# Mutations in a minibinder designed against a MerR family DNA-binding protein

The target is a MerR family DNA-binding protein from Hyphomicrobiaceae.

Target sequence: MSKALTIGTLARRMGVQTSAVRFYERQGLIASERLANGYRVYGEDAAQALAFICRAKALGFSLDQIAEILEIRRAGSAPCGCVKDIIERNLADVERKLAELSRLRRELKAIAARPAPSAPVVKVCPMIEAAR

Starting binder sequence: GFDDSPRGRRLQRIFNLIKRWYRRYRRRYGEVSREELERAFYAFLNDLADEGDEEYALTLEEINELYRNFLRFVASQ

All structures and binding outcomes described here are computed predictions, not measurements.

1. With aspartate in place of the binder's Thr59, the modelled interface improves. This loop position only grazes the target's Thr6, Thr9 and Arg12, both before and after, so no new contact explains the gain. A negative charge near Arg12 may be favorable even without a salt bridge. The mutant becomes the running best.

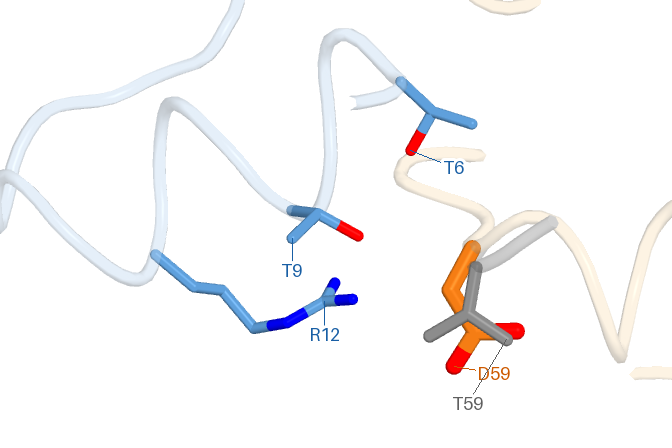
Aspartate in place of Thr59 near target Thr6, Thr9 and Arg12, with the old side chain gray, the new one orange and target residues blue. In every panel, a dashed line is a polar contact in that particular model; only those that persist from model to model count as bonds in the text.

2. Tyrosine in place of Asn46, in the binder's second helix, is expected to hurt greatly. The asparagine hydrogen-bonds to the backbone of target Gly38 and Arg40 and lies against Tyr39 and Arg40. With tyrosine, the binder cannot be placed reliably on the target. The ring is probably too large for a site where a small amide meets the main chain, and Asn46 stays.

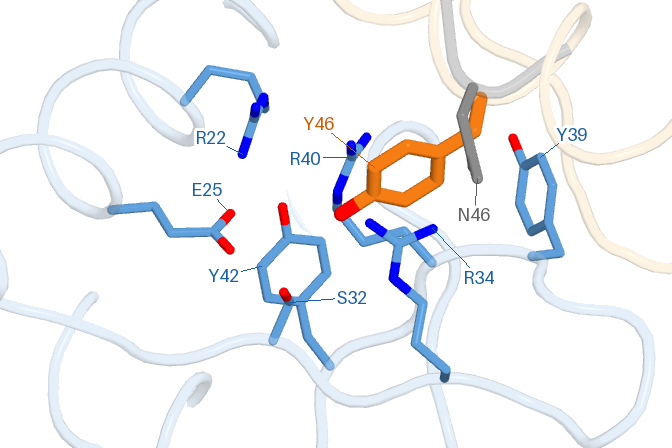
Tyrosine in place of Asn46, laid onto the earlier design's pose, with target residues including Arg34, Tyr39 and Arg40.

3. Glutamate in place of the binder's Ala57 comes out far behind in the prediction. Alanine, in the loop, hydrogen-bonds through its backbone to target Arg12. Glutamate exchanges that bond for a salt bridge to the same arginine and contacts with target Gly8 and Thr18. The backbone bond may be worth more than a charge pair made by a flexible side chain. The mutation is dropped.

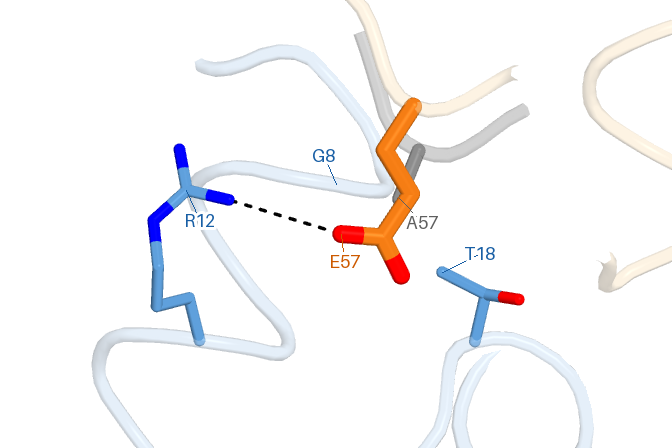
Glutamate in place of Ala57, with target Gly8, Arg12 and Thr18.

4. A binder with glutamate in place of Asn46, serine in place of Gly52 and methionine in place of Leu58 is inferior by the score. Glu46 forms salt bridges with target Arg34 and Arg40 and keeps the bond to the Arg40 backbone, but not that to Gly38. Met58 preserves the loop's backbone bond to target Thr6, while the backbones of binder Ser52 and Asp50 gain bonds to target Thr18. Elsewhere, binder Leu45 loses its contact with target Tyr39, and binder Ala57 its bond to target Arg12. The losses appear to outweigh the gains, though no single mutation can be blamed. None is kept.

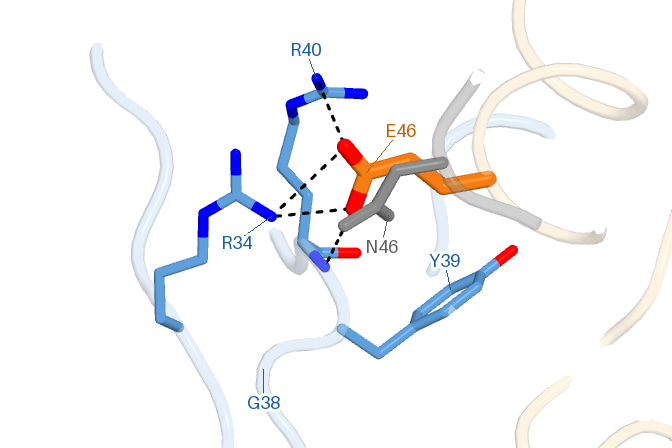
Glutamate in place of Asn46, with target Arg34, Gly38, Tyr39 and Arg40.

5. When the binder carries serine in place of Glu38 and aspartate in place of both Gly52 and Ala57, the modelled interface deteriorates. Ser38, in the second helix, gives up a marginal contact with target Asn37. In the loop, where Gly52 only skims the target, Asp52 meets target Ser19 and forms a salt bridge with Arg22. Asp57 bonds to the backbone of target Gly8 and pairs with Arg12, but lacks alanine's backbone bond to that arginine. The individual effects cannot be separated, and the running best stands.

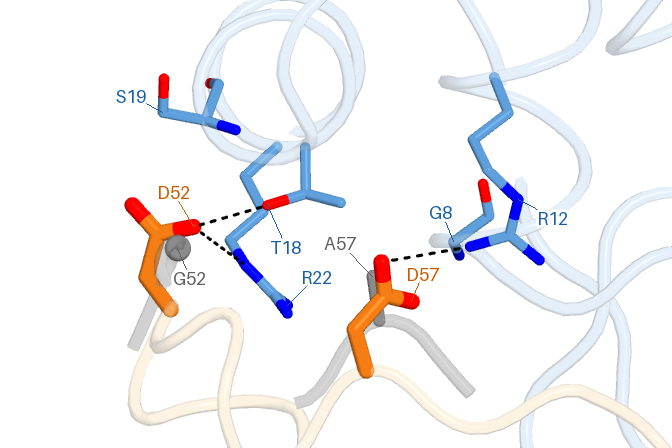
Aspartate in place of both Ala57 and Gly52, with target Gly8, Arg12, Thr18, Ser19 and Arg22.

6. Threonine in place of Leu60, in the binder's third helix, is far inferior by the score. Leucine rests against target Thr6, whereas the mutant has no dependable bound arrangement. A shorter, more polar side chain presumably cannot supply the same nonpolar contact, and threonine is also less suited to a helix. Leu60 is retained.

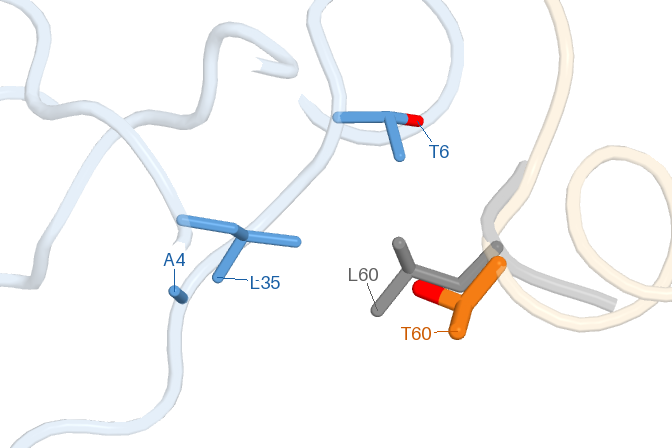
Threonine in place of Leu60, with target Ala4, Thr6 and Leu35.

7. Alanine in place of Asn46, aspartate in place of Ala57 and tyrosine in place of Leu60 together put the binder far behind in the prediction. The original residues engage the target at Gly38 to Arg40, at Arg12 and at Thr6, respectively. The mutant's placement is too uncertain to assign new contacts. Removing the amide at position 46 is one plausible cause, but any of the three mutations could contribute, and all are discarded.

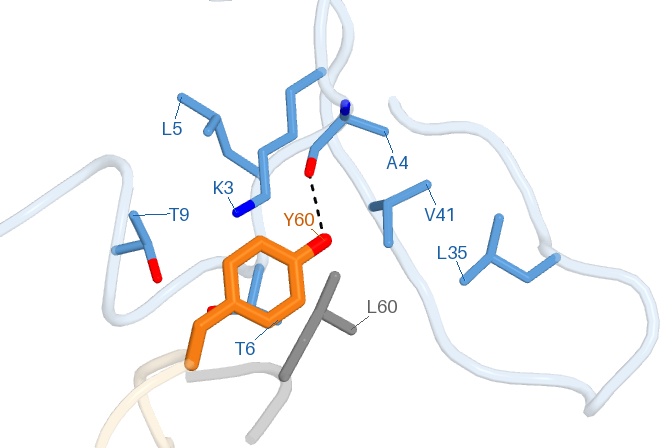
Tyrosine in place of Leu60, with target residues including Ala4, Thr6 and Leu35.

8. With tyrosine in place of the binder's Ala49, the modelled interface deteriorates sharply. This second-helix alanine lightly touches target Ile7, Thr18 and Tyr39, and the mutant yields no trustworthy complex. Light contact need not mean spare room: the helix probably passes too close to the target to admit an aromatic ring. Alanine remains.

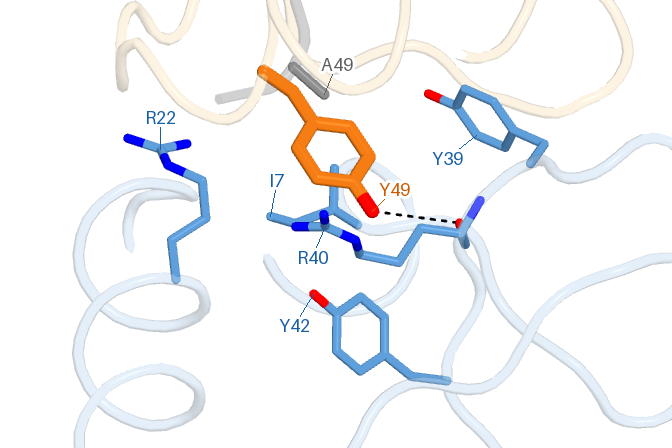
Tyrosine in place of Ala49, with target residues including Ile7, Arg22 and Tyr39.

9. Alanine in place of Ile63, in the binder's third helix, is expected to help. The smaller residue still contacts target Tyr39, and binder Leu60 now reaches that tyrosine too. Trimming the branched side chain may let the helix settle more snugly against the ring, and alanine also favors helical structure. This mutant, which also carries Asp59, becomes the running best.

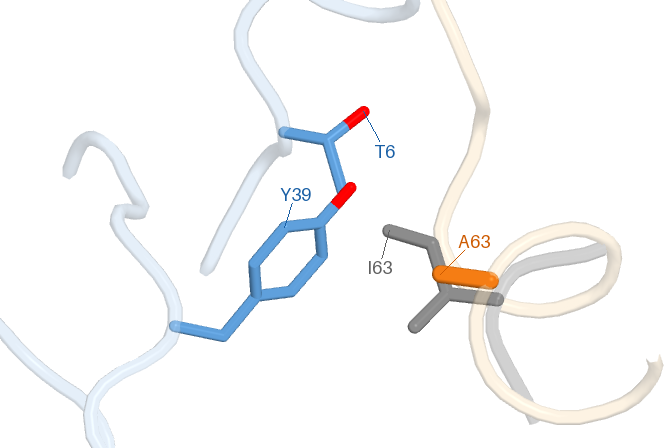
Alanine in place of Ile63, with target Thr6 and Tyr39.

10. Aspartate in place of the binder's Asn46 comes out far behind in the prediction. It still lies against target Tyr39 and Arg40 and adds a salt bridge to Arg34, but the bonds to the Gly38 and Arg40 backbone disappear. Binder Arg39 also loses contact with target Asn37. Aspartate is nearly the shape of asparagine but cannot donate a side-chain hydrogen bond, which suggests that the amide itself matters. Asn46 is kept.

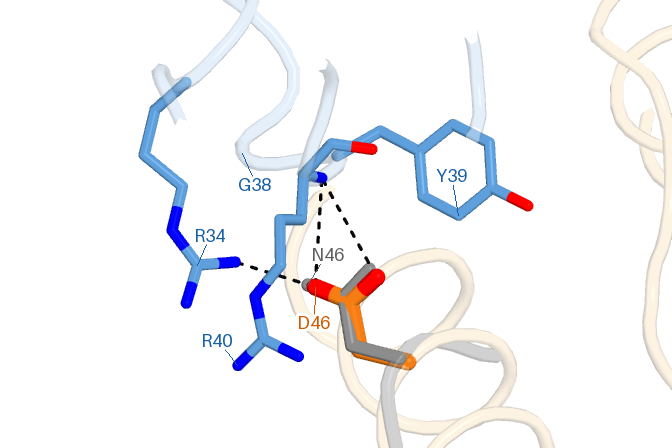
Aspartate in place of Asn46, with target Arg34, Gly38, Tyr39 and Arg40.

11. Glutamine in place of Asp50, in the binder's second helix, is expected to hurt substantially. Aspartate forms salt bridges with target Arg22 and Arg40, while glutamine scarcely reaches either. A neutral polar group seems a poor substitute for a carboxylate between two positive charges, and the mutation is not adopted.

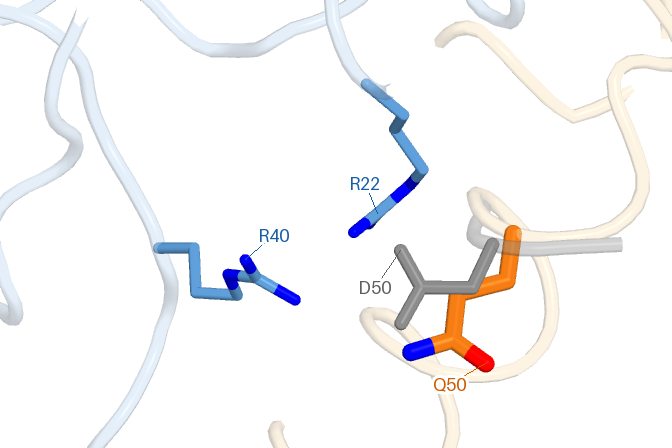
Glutamine in place of Asp50, with target Arg22 and Arg40.

12. Threonine in place of the binder's Glu36 leaves the prediction essentially unchanged. Neither residue makes a persistent contact with the target from this second-helix position, which fits the lack of effect. The running best keeps its glutamate.

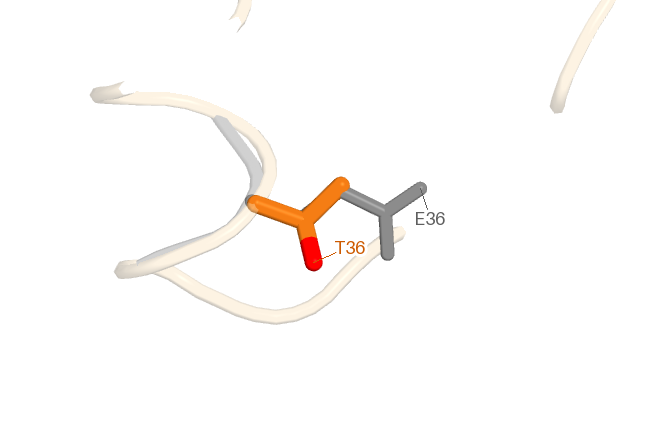
Threonine in place of Glu36, with no target residue near enough to be drawn.

13. With glycine in place of Asp50, the binder is markedly inferior by the score. The salt bridges to target Arg22 and Arg40 give way to a faint contact with Arg22. Glycine may also loosen the helix, but loss of charge is the explanation it shares with the glutamine mutant. Asp50 stays.

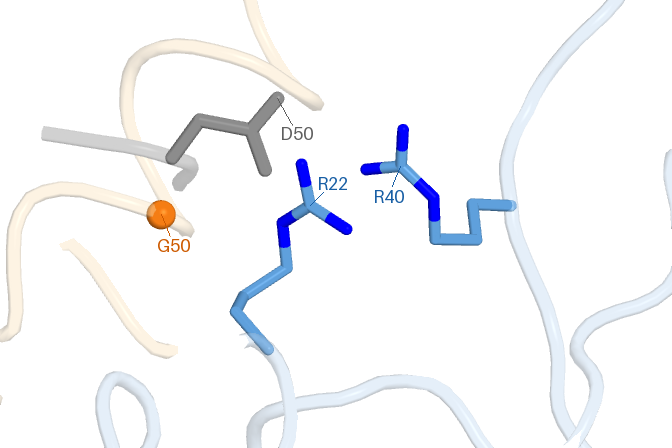
Glycine in place of Asp50, with target Arg22 and Arg40.

14. A binder with glutamine in place of Ala43, isoleucine in place of Asp53 and alanine in place of Asn64 comes out ahead in the prediction. None of the old residues has a lasting target contact. Gln43 now reaches from the second helix to hydrogen-bond with target Arg34, while Ile53 in the loop and Ala64 in the third helix remain unengaged. Binder Arg39 no longer nestles against target Asn37. The new bond is a plausible source of the gain, but the other mutations could act through the binder's fold or charge. All three enter the running best.

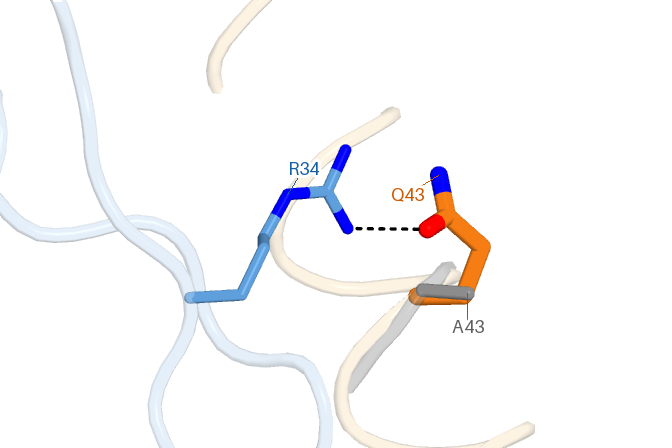
Glutamine in place of Ala43, with target Arg34.

15. With tryptophan in place of the binder's Asn46, serine in place of Ala57 and glutamate in place of Asp59, the modelled interface deteriorates severely. Beforehand, Asn46 bonds to the target backbone, Ala57 bonds to target Arg12, and Asp59 sits at the edge of contact. Afterward, no reliable binding mode emerges. Tryptophan's bulk is a likely cause, given the result with tyrosine, but it is not tested alone. The set is rejected.

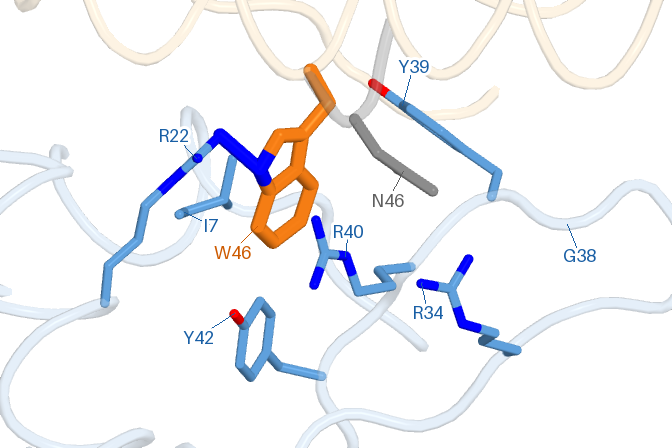
Tryptophan in place of Asn46, with target residues including Gly38, Tyr39 and Arg40.

16. Lysine in place of Leu45, in the binder's second helix, is expected to hurt badly. Leucine sits against the ring of target Tyr39, and with lysine the binder's position becomes uncertain. Burying a charge in this nonpolar cluster is probably costly. Leu45 is retained.

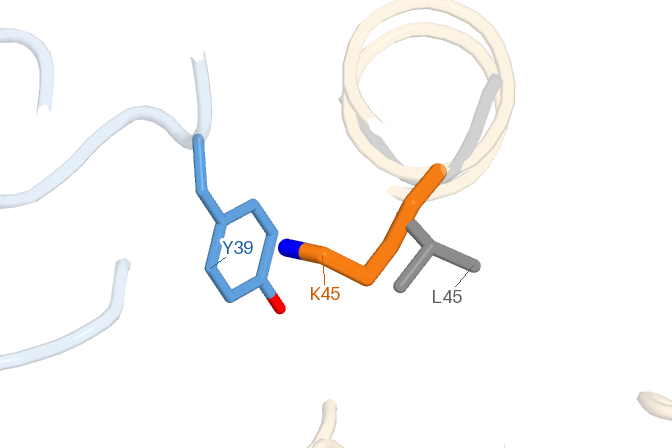
Lysine in place of Leu45, laid onto the earlier design's pose, with target Tyr39.

17. Methionine in place of the binder's Asp50 falls far behind in the prediction. It lies against target Arg22 and Arg40 but cannot form aspartate's salt bridges with them. Taken with the glutamine and glycine mutants, this suggests that filling the space does not make up for the missing charge. The running best is unchanged.

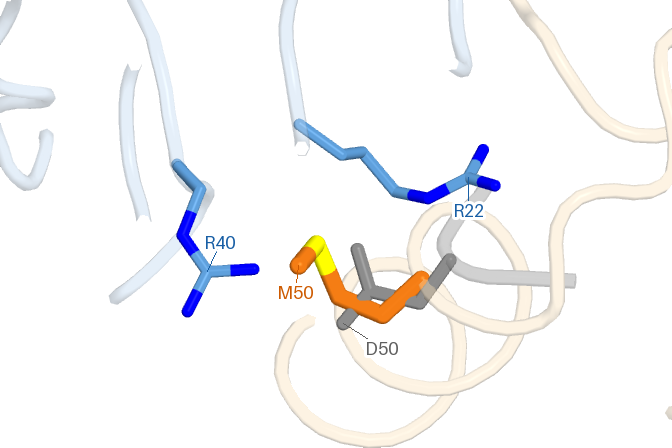
Methionine in place of Asp50, with target Arg22 and Arg40.

The best design overall is mutant 14, which differs from the start by Gln43, Ile53, Asp59, Ala63 and Ala64. It comes out far ahead of the starting binder, and its interface is predicted with confidence.

Final binder sequence: GFDDSPRGRRLQRIFNLIKRWYRRYRRRYGEVSREELERAFYQFLNDLADEGIEEYALDLEEAAELYRNFLRFVASQ

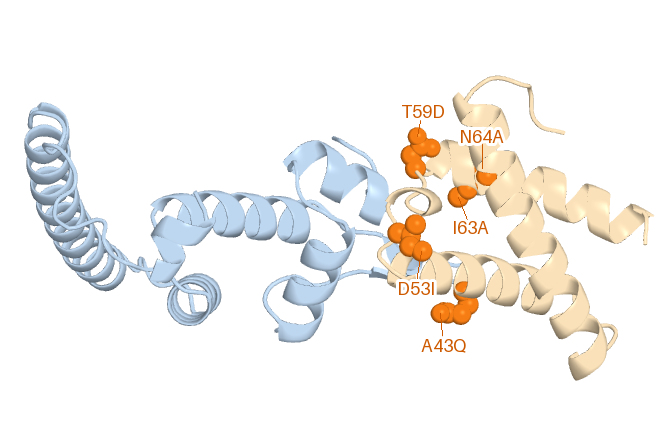
The whole final complex, with the target pale blue, the binder pale orange and the side chains that differ from the start as orange spheres.

The predictions favor a binder whose second helix presents asparagine at position 46 to the backbone of target Gly38 and Arg40, and aspartate at position 50 to target Arg22 and Arg40. Around target Tyr39 they favor a largely nonpolar cluster of binder Tyr42, Leu45, Leu60 and a small residue at 63, with Leu60 also covering target Thr6. In the preferred loop, the backbones of binder Ala57 and Leu58 bond to target Arg12 and Thr6, respectively, and aspartate is favored over threonine at 59. Binder Gln43 offers a hydrogen bond to target Arg34, although the benefit appears only in a combined mutant.

The predictions disfavor bulky rings at binder positions 46 and 49, a neutral residue at 50, lysine at 45 and threonine at 60. Although the site is rich in arginine, extra acidic residues are no general remedy: at binder positions 46 and 57, every mutant that gains a salt bridge while giving up a hydrogen bond involving the backbone comes out behind.